User: An asparagine sits in a loop between helices of my target, a helix-turn-helix transcriptional regulator from Eubacteriales, possibly just one domain of it. A 92-residue minibinder is modelled against that site.

Target: MENSLDVKISENIKREIEQSGKSKSEIAKAIGVSKPTVSQYVSGRIQPSLSTLSKLCNFLNISADEILEIQP

Starting binder: SEIDRAAEEILKIVRKKMEEKGKLDEKKEEEVRDAAKRKLRLFKKKLAQGFKSKDELVKEIGEIIVKAAKNIVGFELDDEVYRKVVEILRRQ

Modelled complex:
């Protein structure tokens, strides 16, 4: 029961990266992190900072509320 | 809702292509529906923000929807799918 929101957020990040068709290298360059860091976002080992999440959402064309499970 | 209705229209277009390829898959259909809803919500939010024209957003979001659907279903979607998705977005 702990971390169910954290798990969902990580699943949403993975989904959006995979559905974007962008390579991990392209994402890394666009958001200013290393390619291994992007791999860790996908695996759920780490989560991006708020500023990195903003860059990621803009690059992947997704609203941050879809990632964060925020209801309208 | 309007978004639910539009997402269902988009799903029907993609589902037709899945059927033609013999690749109907209920899980992938649900993923396409959900992706379409997320991008339609993004479309509405960007329209309300006013930074881009409706014409620009229709083209941009239409490409994003088709690309997401392609990555879900695992095969290329043709220009007919793009044109129909754009038509749906223009009606929103």
């Amino acid at each position: 029961m702990e971390n169910s929101l954290d798990v969902k957020i990580s699943e949403n990040i993975k989904r959006e990266i995979e559905q974007s068709g962008k390579s991990k290298s392209e994402i890394a360059k666009a958001i200013g992190v290393s390619k291994p860091t992007v791999s860790q976002y996908v695996s759920g080992r780490i989560q991006p900072s708020l500023s990195t999440l903003s860059k990621l959402c803009n690059f992947l064309n997704i609203s941050a509320d879809e990632i964060l499970e925020i209801q309208p | 809702s309007e978004i639910d209705r539009a997402a269902e229209e988009i799903l029907k277009i993609v589902r037709k292509k899945m059927e033609e390829k013999g690749k109907l898959d209920e899980k992938k259909e649900e993923e396409v529906r959900d992706a379409a809803k997320r991008k339609l919500r993004l479309f509405k939010k960007k329209l309300a923000q006013g930074f881009k024209s409706k014409d620009e957003l229709v083209k941009e979001i239409g490409e994003i929807i088709v690309k997401a659907a392609k990555n879900i279903v695992g095969f290329e979607l043709d220009d007919e799918v793009y044109r129909k998705v754009v038509e749906i977005l223009r009606r929103q």

Expert: That asparagine is target N61. Your binder, the initial template, faces it with helices 2 and 3. All structures and changes in binding here are predictions, not measurements.

User: The first step is K39R/R41Y/I72F. Binder K39 pairs with target E16 and hydrogen-bonds to N61's backbone, R41 pairs with target E66, and I72 rests on target Q19. Does this improve binding?

Expert: No, predicted binding is far worse, with no reliable pose. Tyrosine cannot keep the E66 salt bridge, though any of the replacements could contribute.

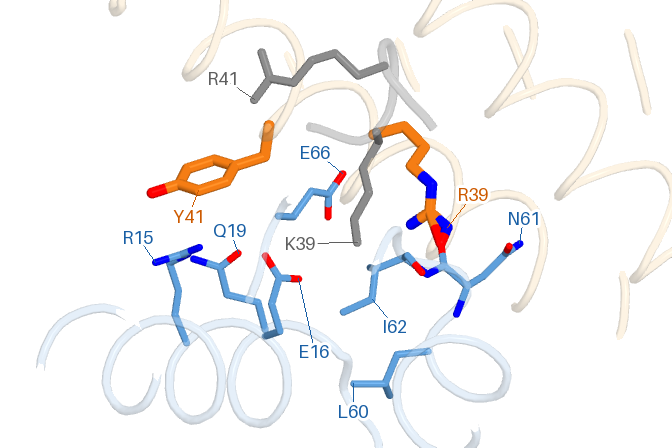
K39R and R41Y near target E16, N61 and E66, with old side chains gray, new ones orange and target residues blue. The close-ups each come from a single predicted structure, whose polar contacts are dashed; the text counts only contacts that most of the models share.

User: Does R38M/R41M/E60L favour binding or disfavour it? Binder R38 pairs with target E16, hydrogen-bonds to Q19 and lies against R15, I62 and E66. Binder E60 only grazes target N61.

Expert: It strongly disfavours it in the prediction, and the placement becomes uncertain. Methionines keep the reach but lack the charge that suits target E16 and E66.

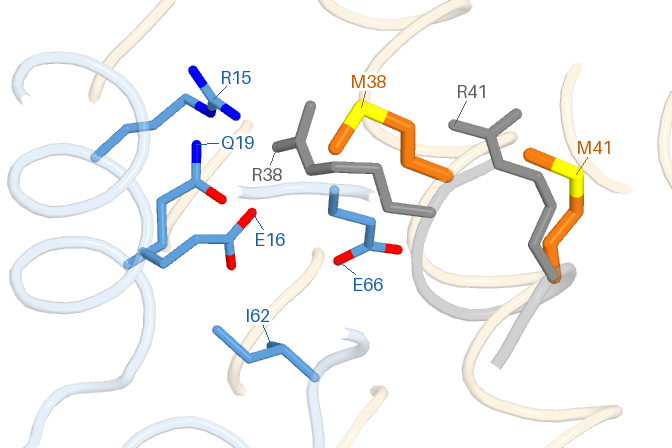
R38M and R41M near target R15, E16 and E66.

User: Rate A35D/N71D. Binder A35 brushes target Q19, while N71 packs against it and hydrogen-bonds to its backbone.

Expert: Very harmful, most likely: no convincing complex emerges. Aspartate cannot donate a hydrogen bond as asparagine does, and target E16 and E18 may repel the added acids.

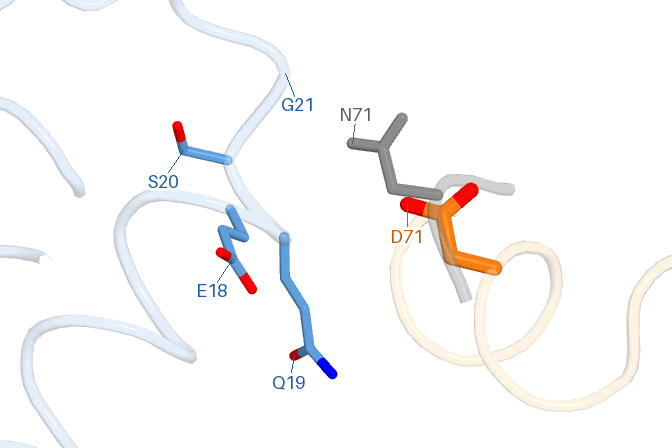
N71D near target E18, Q19 and S20.

User: Is binding lost with R41Y/I72V, at the binder's contacts with target E66 and Q19?

Expert: Yes, predicted binding declines steeply, leaving no dependable pose. The missing salt bridge is again a suspect, but position 72 changes too.

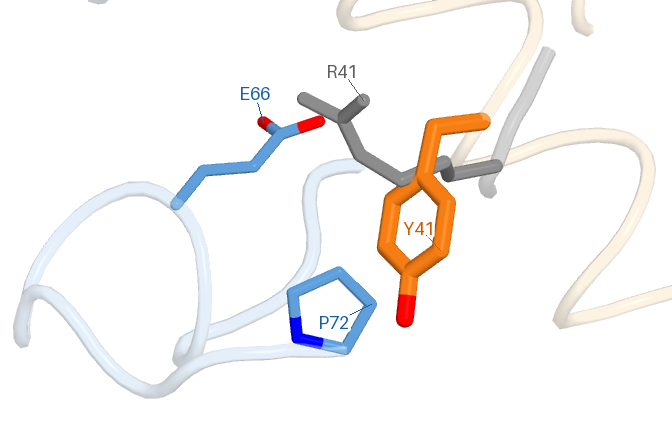
R41Y near target E66 and P72.

User: Suppose K39E/I64T were present. Binder I64 lies against target N61, near K39's backbone contact. Would this be a poorer binder?

Expert: Yes, a far poorer one is predicted, with no settled position. Glutamate facing target E16 probably turns attraction into repulsion.

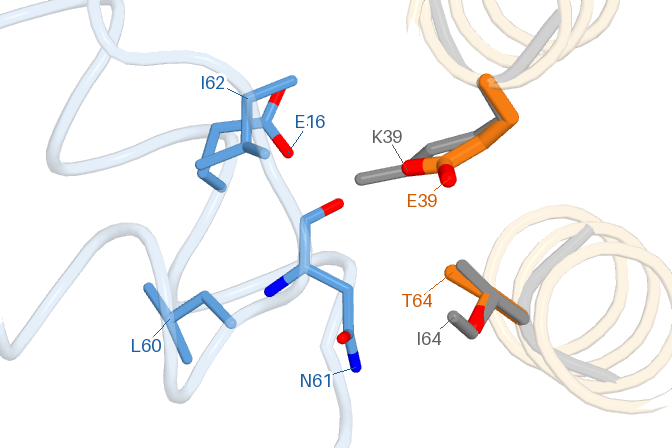
K39E and I64T near target E16 and N61.

User: Does K39M/R41Q help, replacing partners of target E16 and E66?

Expert: No, computed binding falls sharply and the pose is unresolved. Neutral side chains cannot make those salt bridges, which may explain it.

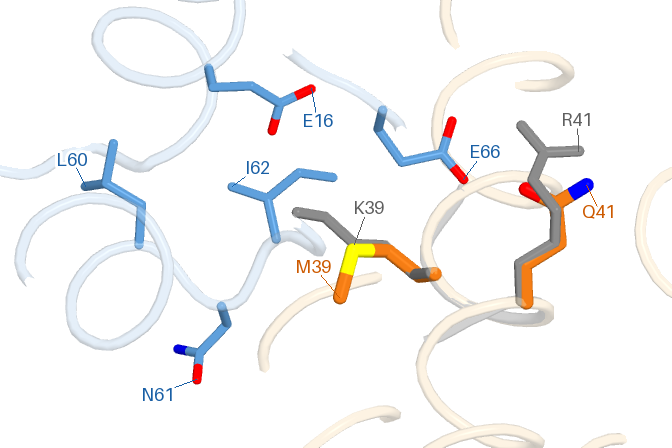
K39M and R41Q near target E16 and E66.

User: Is R38K/N71Y favourable? Both original residues hydrogen-bond to target Q19, and R38 also pairs with E16.

Expert: It is predicted to be highly unfavourable, without a credible pose. Lysine keeps the charge, so perhaps arginine's broad, flat tip matters, or tyrosine is too bulky at 71.

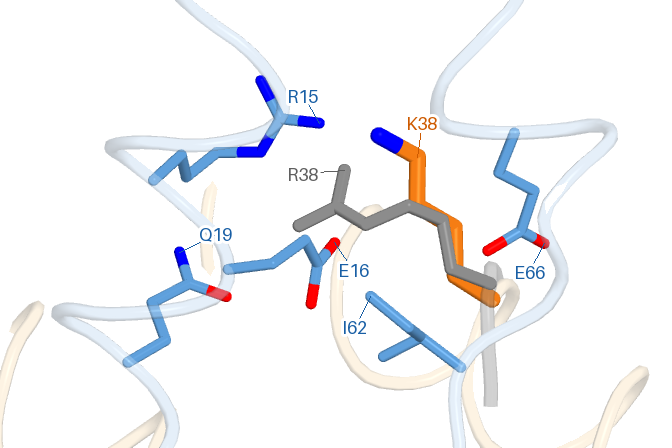
R38K near target R15, E16 and Q19.

User: How would you rate K39L/K45D? Besides K39's link to target E16, this affects K45, which hydrogen-bonds to target S63 and pairs with D65.

Expert: Severely harmful, most likely, with no clear docking. Leucine is uncharged, and aspartate could repel target D65.

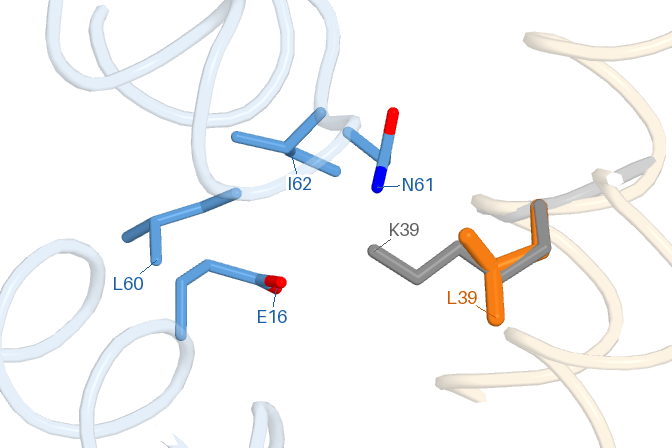
K39L near target E16 and N61.

User: Does R38Q/K45R cost binding, given the original salt bridges to target E16 and D65?

Expert: Yes, heavily in the model, which gives no trustworthy pose. Position 45 stays positive, so neutralising 38 is the likelier cause, though it isn't isolated.

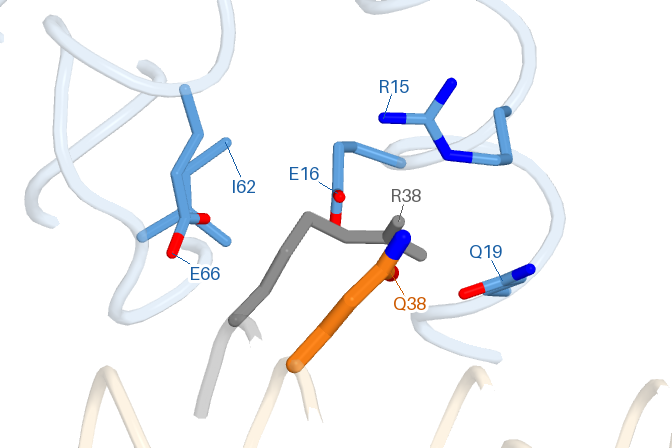
R38Q near target R15, E16 and I62.

User: Would R38N/R41V make a poorer binder? These arginines reach target E16 and E66.

Expert: Yes, much poorer by prediction, and its position is undetermined. Short, neutral side chains presumably lack both the reach and the charge.

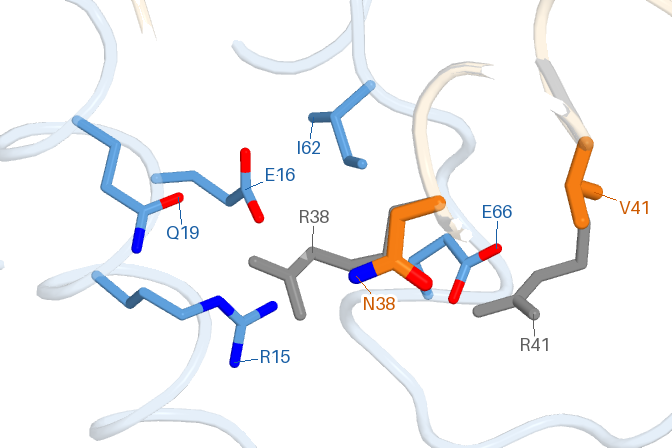
R38N and R41V near target E16 and E66.

User: Does binding go up with A35Y/I64V/N71Q? Binder A35 and N71 border target Q19, and I64 touches N61.

Expert: No, it is expected to drop greatly, and no firm pose appears. Larger residues might crowd target Q19, but that is a guess.

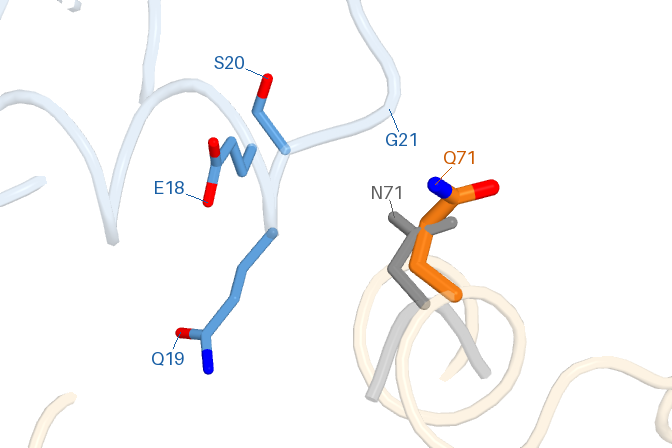
N71Q near target Q19 and S20.

User: Which way does A68V/I72T push binding? Binder A68 only skims target Q19, while I72 sits against it.

Expert: Far downward, by prediction. V68 now packs against target Q19, but T72 nearly loses touch. Valine may not make up for isoleucine's lost nonpolar surface.

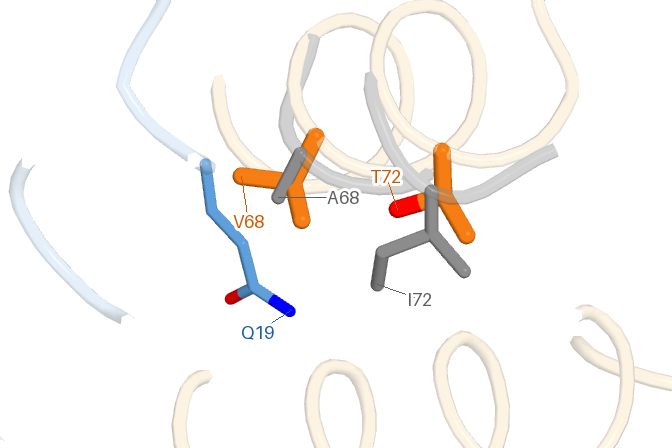
A68V and I72T beside target Q19.

User: Rate K39M/K45E, at the lysines paired with target E16 and D65.

Expert: Very damaging, most likely, with no reliable arrangement. As with K39L/K45D, one positive charge goes and another is reversed, probably a poor match for these acids.

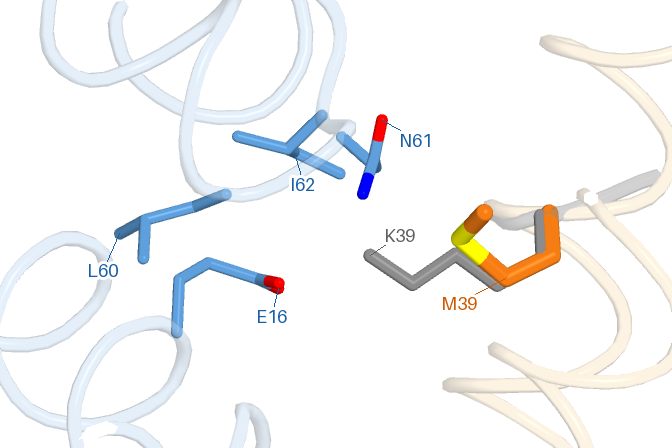
K39M near target E16 and N61.

User: Is binding lost with K39R/L42Y? Binder K39 contacts target E16 and N61's backbone, and L42 leans on N61.

Expert: No, a gain is predicted, and this becomes the template. R39 keeps the salt bridge, hydrogen-bonds to the backbones of target L60 and N61, and packs against I62. Y42 spreads over target N61, I62 and S63. Both seem to engage the loop more fully, so K39R may not have been the first step's problem.

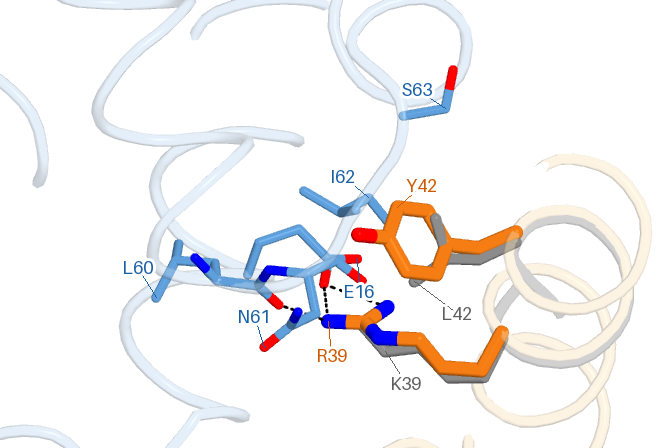
K39R and L42Y near target E16 and L60 to S63.

User: Suppose we add I64L/K67S. Binder I64 touches target N61, and K67 now lies on target S20 and G21, near the like-charged K22. Is it a poorer binder?

Expert: Yes, far poorer in the prediction. L64 still touches target N61, but S67 hardly reaches Q19 or S20, and binder R39 loses its backbone bonds and I62 contact. Those losses may outweigh any relief from repulsion.

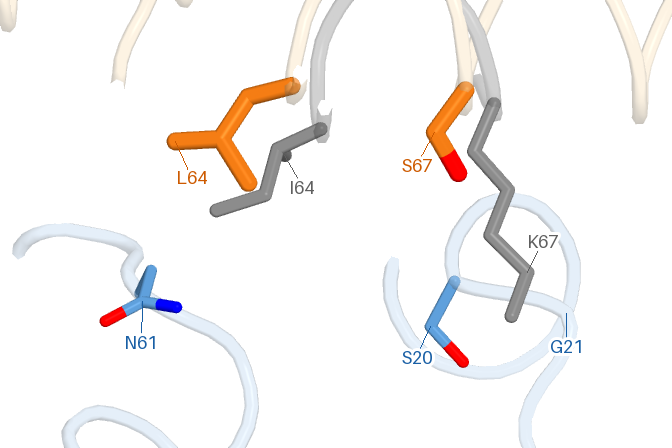
K67S and I64L near target S20, G21 and N61.

User: Does E31L/R38Y/Y42M improve binding? Binder E31 grazes target Q19, R38 pairs with E16, and Y42 covers N61 to S63.

Expert: No, predicted binding is much worse, with no secure pose. Losing the salt bridge and the ring over the loop could both matter.

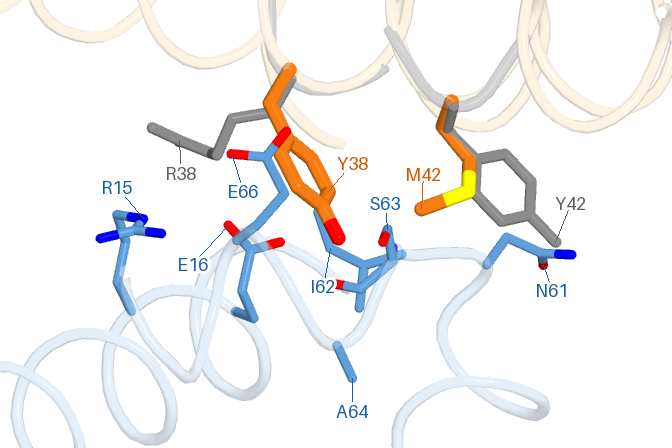
R38Y and Y42M near target E16, N61 and I62.

User: Does A68Y/D78P favour binding or disfavour it? Binder A68 scarcely meets target Q19, and D78, in a loop, has no lasting target contact.

Expert: The prediction favours it, making this the template. Y68 packs against target Q19 and S20 and hydrogen-bonds to E16's backbone. Binder R39 gains packing on target N61 and N71 bonds to S20's backbone, while R38 loses its Q19 bond and K67 its S20 packing. Tyrosine plausibly fills unused space. P78 stays off the target, and its share is unknown.

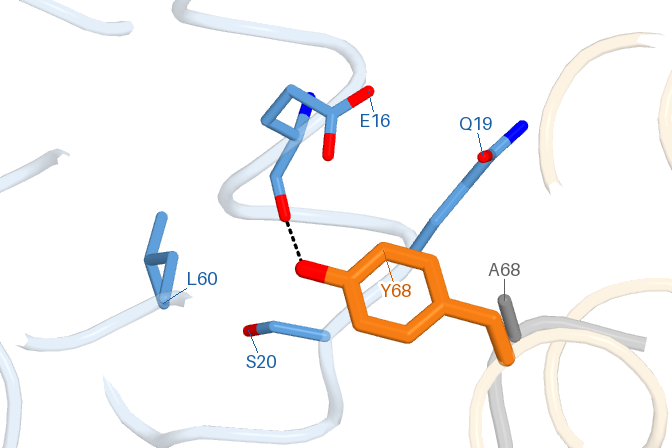
A68Y near target E16, Q19 and S20.

User: Rate V58A/I64N/N71S. Binder V58 has no persistent target contact, I64 touches target N61, and N71 packs on Q19 and bonds to the Q19 and S20 backbones.

Expert: Beneficial, most likely, so all are kept. N64 still packs against target N61, adding hydrogen bonds to it, K22 and F59's backbone. S71 stays against target Q19 and bonds to the E18 and Q19 backbones, while A58 remains off the interface. Binder K45, I61 and Y68 gain packing on target S63, N61 and E16, respectively. An amide at 64 seems suited to its polar surroundings, though no replacement is isolated.

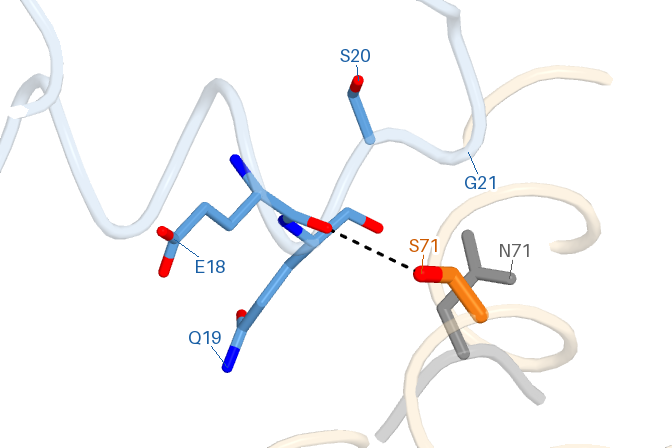
N71S near target E18, Q19 and S20.

User: Which design is best overall, and what does this target want?

Expert: The best carries K39R/L42Y/V58A/I64N/A68Y/N71S/D78P. It is predicted to bind far better than the start, with a confidently modelled interface.

Final binder: SEIDRAAEEILKIVRKKMEEKGKLDEKKEEEVRDAAKRRLRYFKKKLAQGFKSKDELAKEIGENIVKYAKSIVGFELPDEVYRKVVEILRRQ

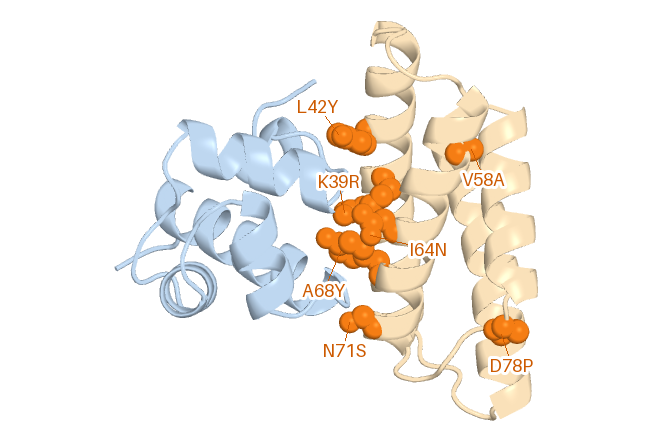
The whole final complex, target pale blue and binder pale orange, with side chains that differ from the start as orange spheres.

The predictions favour long, positive side chains on binder helix 2: R38 and R39 for target E16, R41 for E66, and K45 for D65. Around target N61, they favour a tyrosine at binder 42 to cover the loop and an asparagine at 64 to hydrogen-bond. Around target Q19, they favour tyrosine at binder 68, a small hydrogen-bond donor at 71 and isoleucine at 72.

They argue against neutralising or reversing the helix 2 charges, adding acids near target Q19, or shortening binder K67 or I72. Since replacements always come in groups, these preferences remain inferences.